Engineer: The target is dimethylmenaquinone methyltransferase from Pseudomonadota.

Target sequence: MDLSTRKQALEARRAELTGHLSAVEQALDAPMPKDWEDRSSERQGDEVLESLGLAEQDELRRIDAALARVREGSYGICAGCGALISDARLDLLPATPFCRTCARGTQR

Starting nanobody: EVQLVESGGGLVQAGGSLRLSCAASGSISSARAVGWYRQAPGKQRVVVASIIKDGTTDYSNSVKGRFTISRDNAKNTVYLQMNSLKPEDTAVYYCWLMDESGKSYWGQGTQVTVSS

Analyst: All structures and binding effects here are computed, not measured.

Engineer: What is the expected effect of the nanobody mutation A31S?

Analyst: Essentially no change in predicted binding. Neither alanine nor serine at this CDR1 position keeps steady contact with the target, so the added hydroxyl has no evident partner. The starting design remains the incumbent, the design each step builds on and is compared with.

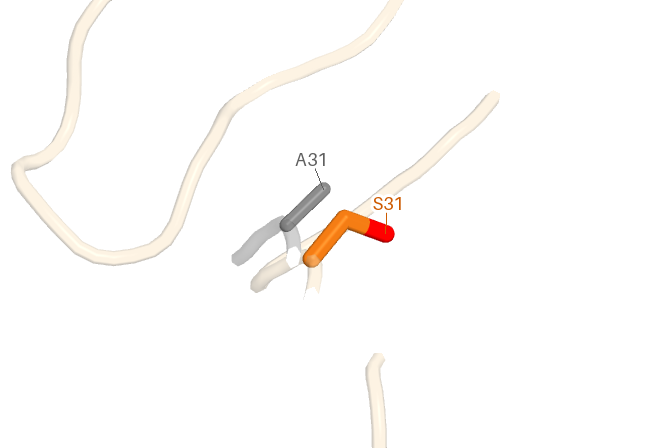
A31S is shown with the old side chain gray and the new one orange; target residues, blue in close-ups, are too distant to appear. Dashes in these pictures mark polar contacts in a single prediction; the discussion ignores those that don't recur across predictions.

Engineer: Does Y59F do anything to binding?

Analyst: Not really, it is predicted to be neutral. Tyr59 in CDR2 only grazes target Leu84, and phenylalanine does the same, so the hydroxyl seems dispensable. The incumbent stays.

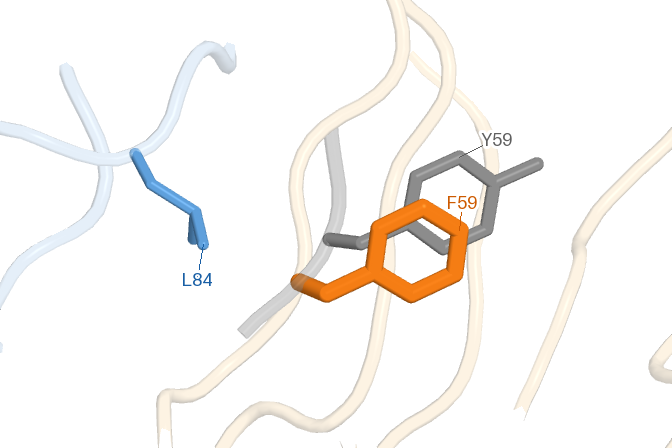
Y59F is shown beside target Leu84.

Engineer: Consider S104F. Does it raise, lower or preserve binding?

Analyst: It raises predicted binding greatly. Ser104 in CDR3 has no lasting target contact, whereas phenylalanine rests against target Ser74 and Ile77. The large ring probably covers nonpolar surface that serine cannot reach.

Elsewhere, binder Ser50 gains a hydrogen bond to the target's Gly82 backbone and contact with its Leu84, and binder Asn61 gains a hydrogen bond to target Asp87. Binder Tyr37 loses contact with target Ile77. S104F is carried forward in the new incumbent.

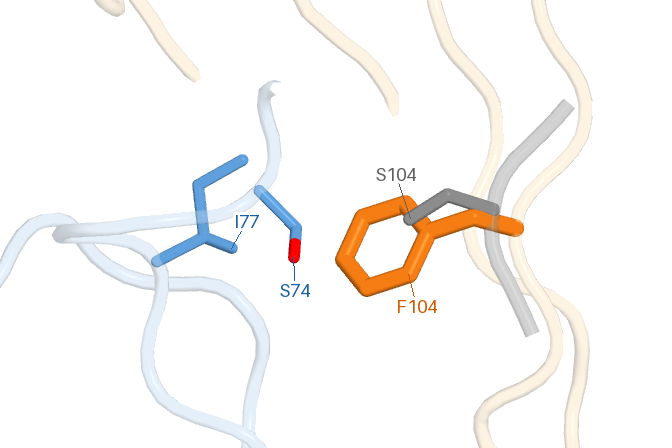
S104F is shown with target Ser74 and Ile77.

Engineer: What should I expect from D58S, M98R and S101R together?

Analyst: Much weaker predicted binding. In the incumbent, Asp58 in CDR2 lies against target Leu84 and hydrogen-bonds to its backbone. In CDR3, Met98 meets target Ala79, while Ser101 has no steady partner. The variant cannot be placed reliably, so its contacts are unknown. A charged arginine may suit that small nonpolar alanine poorly, but this step isolates no mutation. None is kept.

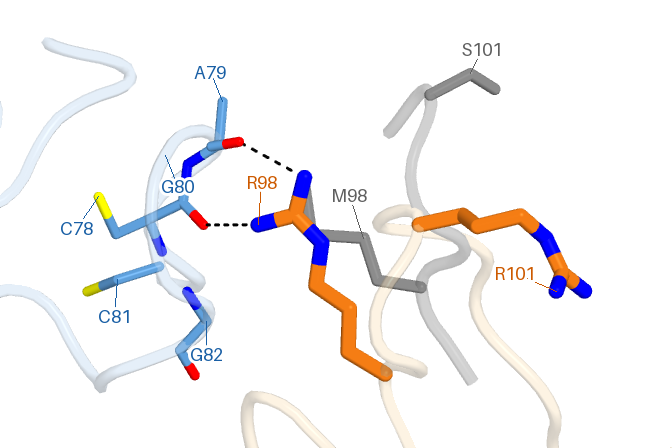
M98R and S101R are shown with target residues Cys78 through Gly82.

Engineer: Does combining A33G, I52F and Y59I do anything?

Analyst: Yes, it sharply weakens modelled binding, and the incumbent stands. Ala33 in CDR1 and Ile52 in CDR2 both sit against target Gly82, with Ile52 also covering target Ala83. Binder Tyr59 is peripheral. No dependable bound arrangement emerges for the variant. Glycine removes a methyl group and loosens the backbone, while phenylalanine adds bulk, so either might spoil a close fit.

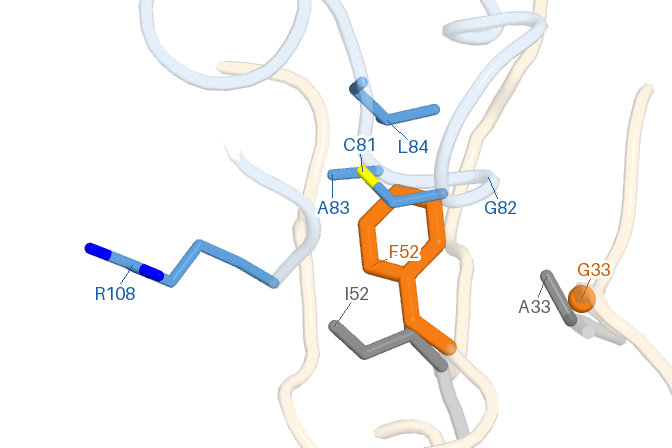
I52F and A33G are overlaid on the incumbent's pose near target Cys81, Gly82, Ala83 and Leu84.

Engineer: Take R32F, I52L and M98W. Is binding raised, lowered or preserved?

Analyst: Greatly lowered in the prediction, with no trustworthy placement. In the incumbent, Arg32 in CDR1 hydrogen-bonds to the backbone of target Ala79, which binder Met98 also touches, and binder Ile52 covers target Gly82 and Ala83. Replacing two flexible side chains with rigid rings may crowd this target loop, although the leucine could contribute. All three are dropped.

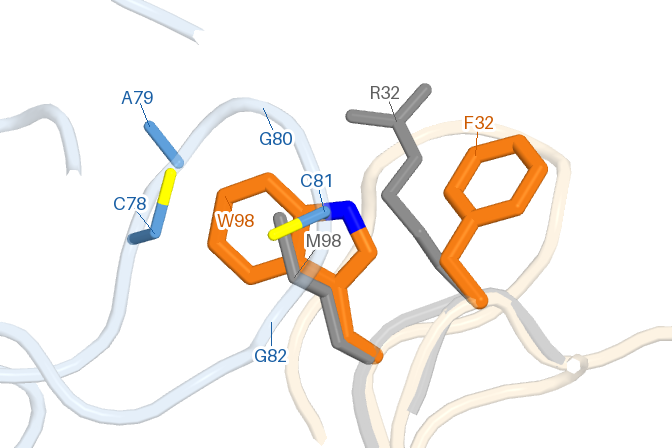
M98W and R32F are overlaid on the incumbent's pose beside target Cys78 through Gly82.

Engineer: What is the expected effect of S50R, I52L and F104Y?

Analyst: They are expected to diminish binding severely, so the incumbent stays. They alter the residues facing target Gly82 through Leu84 and target Ser74 and Ile77, and the variant's position is unresolved. Arginine may be too large for the space Ser50 occupies in CDR2. The leucine and the tyrosine cannot be judged separately.

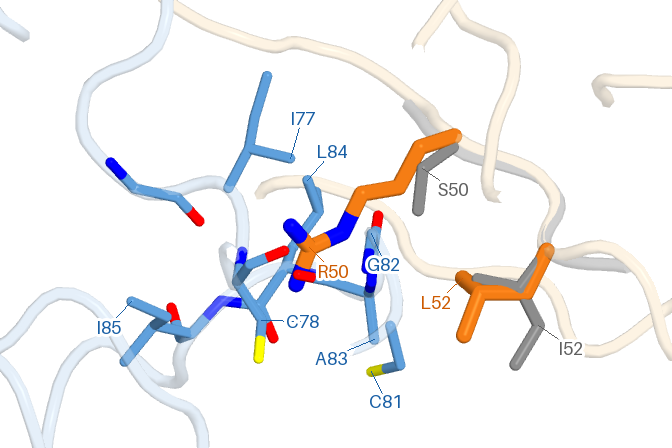
S50R and I52L are overlaid on the incumbent's pose near target Ile77, Gly82, Ala83 and Leu84.

Engineer: Do S50N, I52L and Y59V change binding at all?

Analyst: Yes, they are predicted to weaken it. Binder Asn50 keeps the hydrogen bond to target Gly82 and contact with target Leu84. Binder Leu52 still meets target Gly82 and Ala83, and binder Val59 remains marginal. Elsewhere, binder Arg32 gains a hydrogen bond to the target's Gly80 backbone, but binder Asp58 loses its bond to target Leu84. That exchange may reflect a less favorable seating. The incumbent is retained.

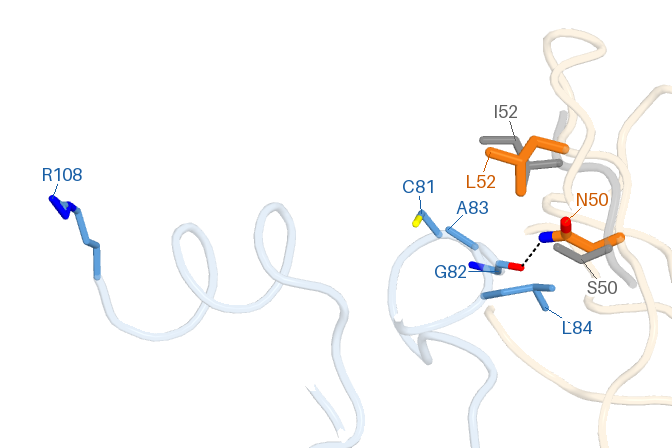
I52L and S50N are shown with target Cys81 through Leu84 and Arg108.

Engineer: Consider D58E, Y59L and F104W. Which way does binding go?

Analyst: Down, by prediction, so none is adopted. Binder Trp104 still lies on target Ser74 and Ile77, binder Leu59 only brushes target Leu84, and framework Gln44 gains contact with target Val70. Binder Glu58 touches target Leu84 but lacks the hydrogen bond to its backbone. Glutamate's extra length may be responsible, though a cost from the bulkier tryptophan is also possible.

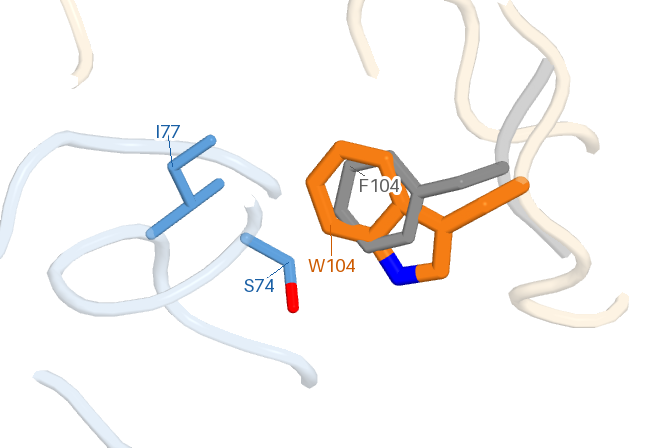
F104W is shown with target Ser74 and Ile77.

Engineer: What is F104V alone expected to do?

Analyst: It is expected to diminish binding greatly. Valine loses the steady contact with target Ser74 and Ile77. Binder Ser50 and Asp58 also lose their hydrogen bonds to the target backbone, and new contacts from binder Tyr37 to target Gly73 and binder Met98 to target Gly82 do not compensate. Being hydrophobic is apparently insufficient here without the reach of a ring. Phe104 stays.

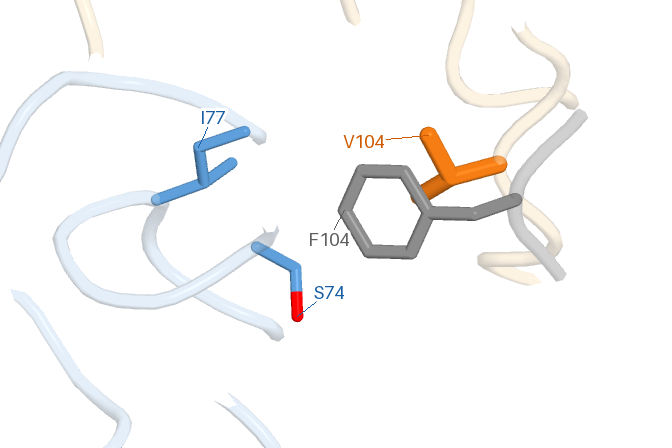
F104V is shown with target Ser74 and Ile77.

Engineer: Does S101T make any difference?

Analyst: Not really, computed binding is about the same. Neither serine nor threonine at this CDR3 position steadily engages the target, and the incumbent is unchanged.

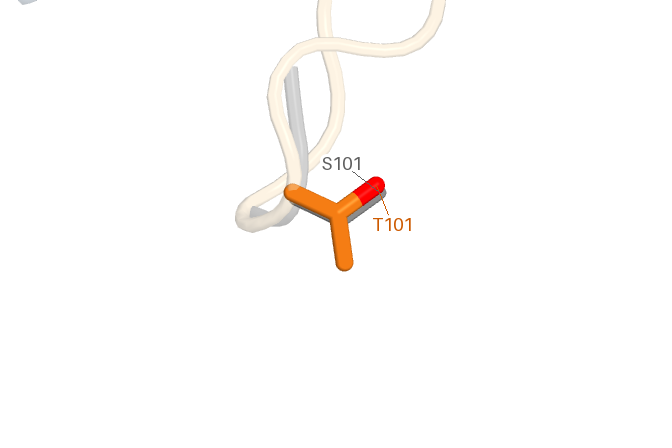
S101T is shown with no target residue near enough to draw.

Engineer: Consider I52S, D58S and M98R. Do they raise, lower or preserve binding?

Analyst: They lower predicted binding greatly, leaving no reliable model of the complex. The original residues meet target Gly82, Ala83, Leu84 and Ala79, and serine offers far less nonpolar surface than isoleucine. D58S and M98R also appear in an earlier poor combination, which casts suspicion on the pair without separating them. The incumbent holds.

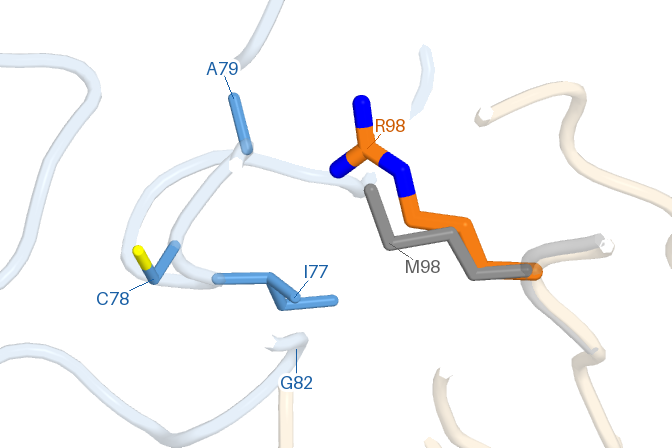
M98R is shown with target Ile77, Cys78, Ala79 and Gly82.

Engineer: What is the expected effect of R32T, S50D and I52Q?

Analyst: A large loss of predicted binding. Binder Thr32 touches target Cys81 instead of hydrogen-bonding to target Ala79. Binder Asp50 loses the bond to target Gly82 and only skims the surrounding residues, while binder Gln52 retains contact with target Gly82 and Ala83. The lost backbone bonds, and the added charge and polarity against a mostly nonpolar patch, are plausible causes. Nothing is carried forward.

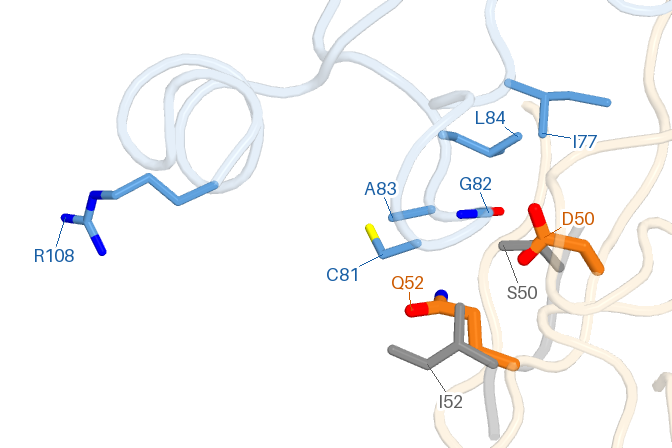
I52Q and S50D are shown with target Ile77, Cys81 through Leu84, and Arg108.

Engineer: Do A31S, D58T and E100S do anything together?

Analyst: Yes, they strengthen predicted binding, and all three join S104F in the new incumbent. Binder Thr58 preserves both the contact with target Leu84 and the hydrogen bond to its backbone, and binder Ile52 gains contact with target Cys81. Positions 31 in CDR1 and 100 in CDR3 have no steady target contact before or after.

Threonine's methyl group may suit the neighboring leucine, and removing two negative charges may help. A31S alone is predicted neutral in the starting design, but the credit here cannot be assigned to one mutation.

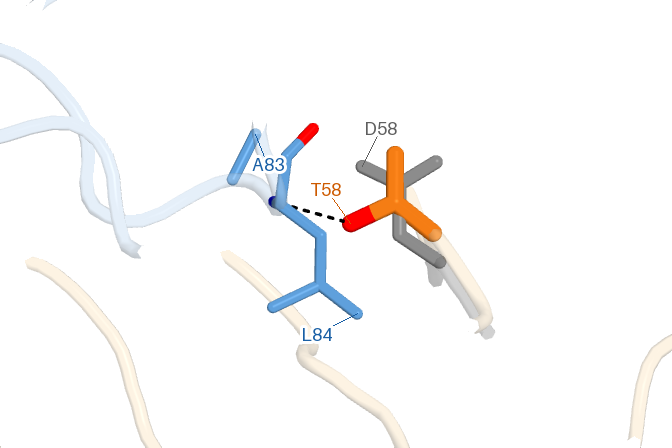
D58T is shown with target Ala83 and Leu84.

Engineer: Take R32L, S50G and W96I. Does binding rise, fall or hold?

Analyst: It falls steeply in the prediction, and no convincing placement is found. Leucine and glycine lack the polar side chains of binder Arg32 and Ser50, which bond to the target backbone at Ala79 and Gly82. Isoleucine also removes the broad ring of Trp96 in CDR3, which lies against target Ile77. Any of these could matter, and the incumbent stays.

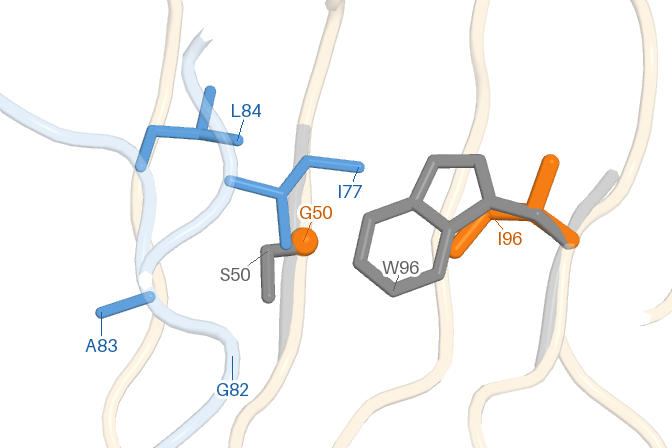
S50G and W96I are overlaid on the incumbent's pose with target Ile77, Gly82, Ala83 and Leu84.

Engineer: What should I expect from A33V?

Analyst: It is expected to diminish binding greatly. Binder Ala33 sits against target Gly82, whose lack of a side chain permits a very close approach. The valine variant cannot be positioned with confidence, which suggests there is no room for its two extra methyl groups. Ala33 is kept.

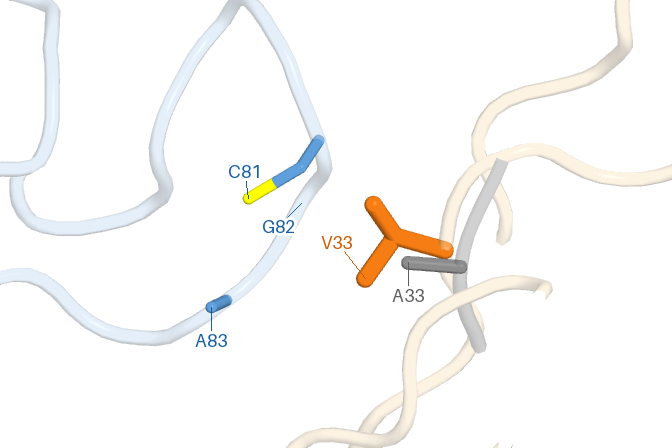
A33V is overlaid on the incumbent's pose with target Cys81, Gly82 and Ala83.

Engineer: Does W96L affect binding at all?

Analyst: Yes, it weakens predicted binding. Binder Trp96 rests on target Ile77, which leucine scarcely reaches. Binder Ser50 also loses contact with target Leu84, and framework Trp106 with target Gly73 and Ser74. The large ring at position 96 therefore seems to support the surrounding fit, and it stays.

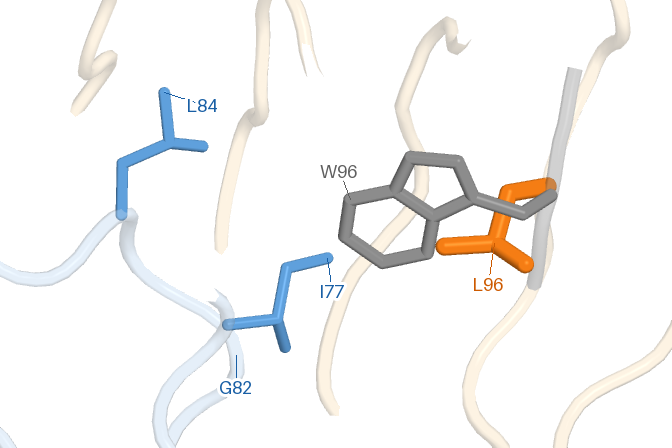
W96L is shown with target Ile77, Gly82 and Leu84.

Engineer: Which design is best overall?

Analyst: The incumbent carrying A31S, D58T, E100S and S104F. It is predicted to bind far better than the start, with moderate confidence in the modelled interface.

Final sequence: EVQLVESGGGLVQAGGSLRLSCAASGSISSSRAVGWYRQAPGKQRVVVASIIKDGTTTYSNSVKGRFTISRDNAKNTVYLQMNSLKPEDTAVYYCWLMDSSGKFYWGQGTQVTVSS

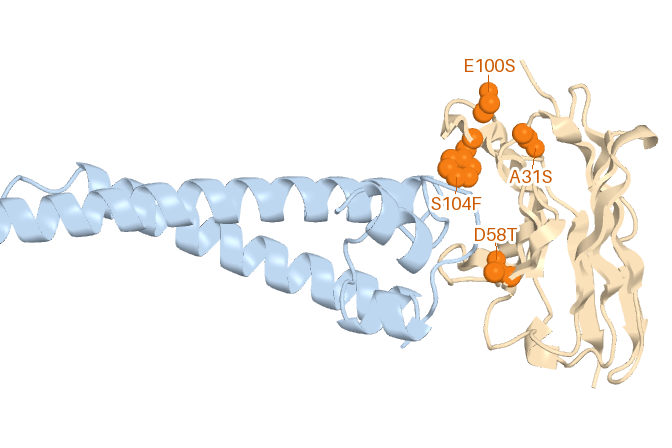
The final complex shows the target in pale blue and the binder in pale orange, with side chains that differ from the start as orange spheres.

Engineer: What does this target want from a binder?

Analyst: The predictions favor nonpolar cover for the target's Ile77 and Leu84, plus hydrogen bonds to the exposed backbone of their loop. On the binder, that means aromatic Phe104 and Trp96 against target Ile77, and small Ala33 against target Gly82. Single mutations support those choices.

Less directly, they favor binder Arg32, Ser50 and Thr58 as polar partners for the backbone of target Ala79, Gly82 and Leu84, with nonpolar Ile52 and Met98 alongside. The framework also contributes in the model, including Val47, Trp106, and hydrogen bonds from Arg45 to target Glu72 and Asn61 to target Asp87, though no step varies these.

The predictions disfavor smaller aliphatic residues at binder positions 96 and 104 and added bulk at 33. Charge at 50, and arginine or tryptophan at 98, also look risky, but that evidence comes only from combined mutations. Binder positions 31, 59 and 101 appear to tolerate conservative changes.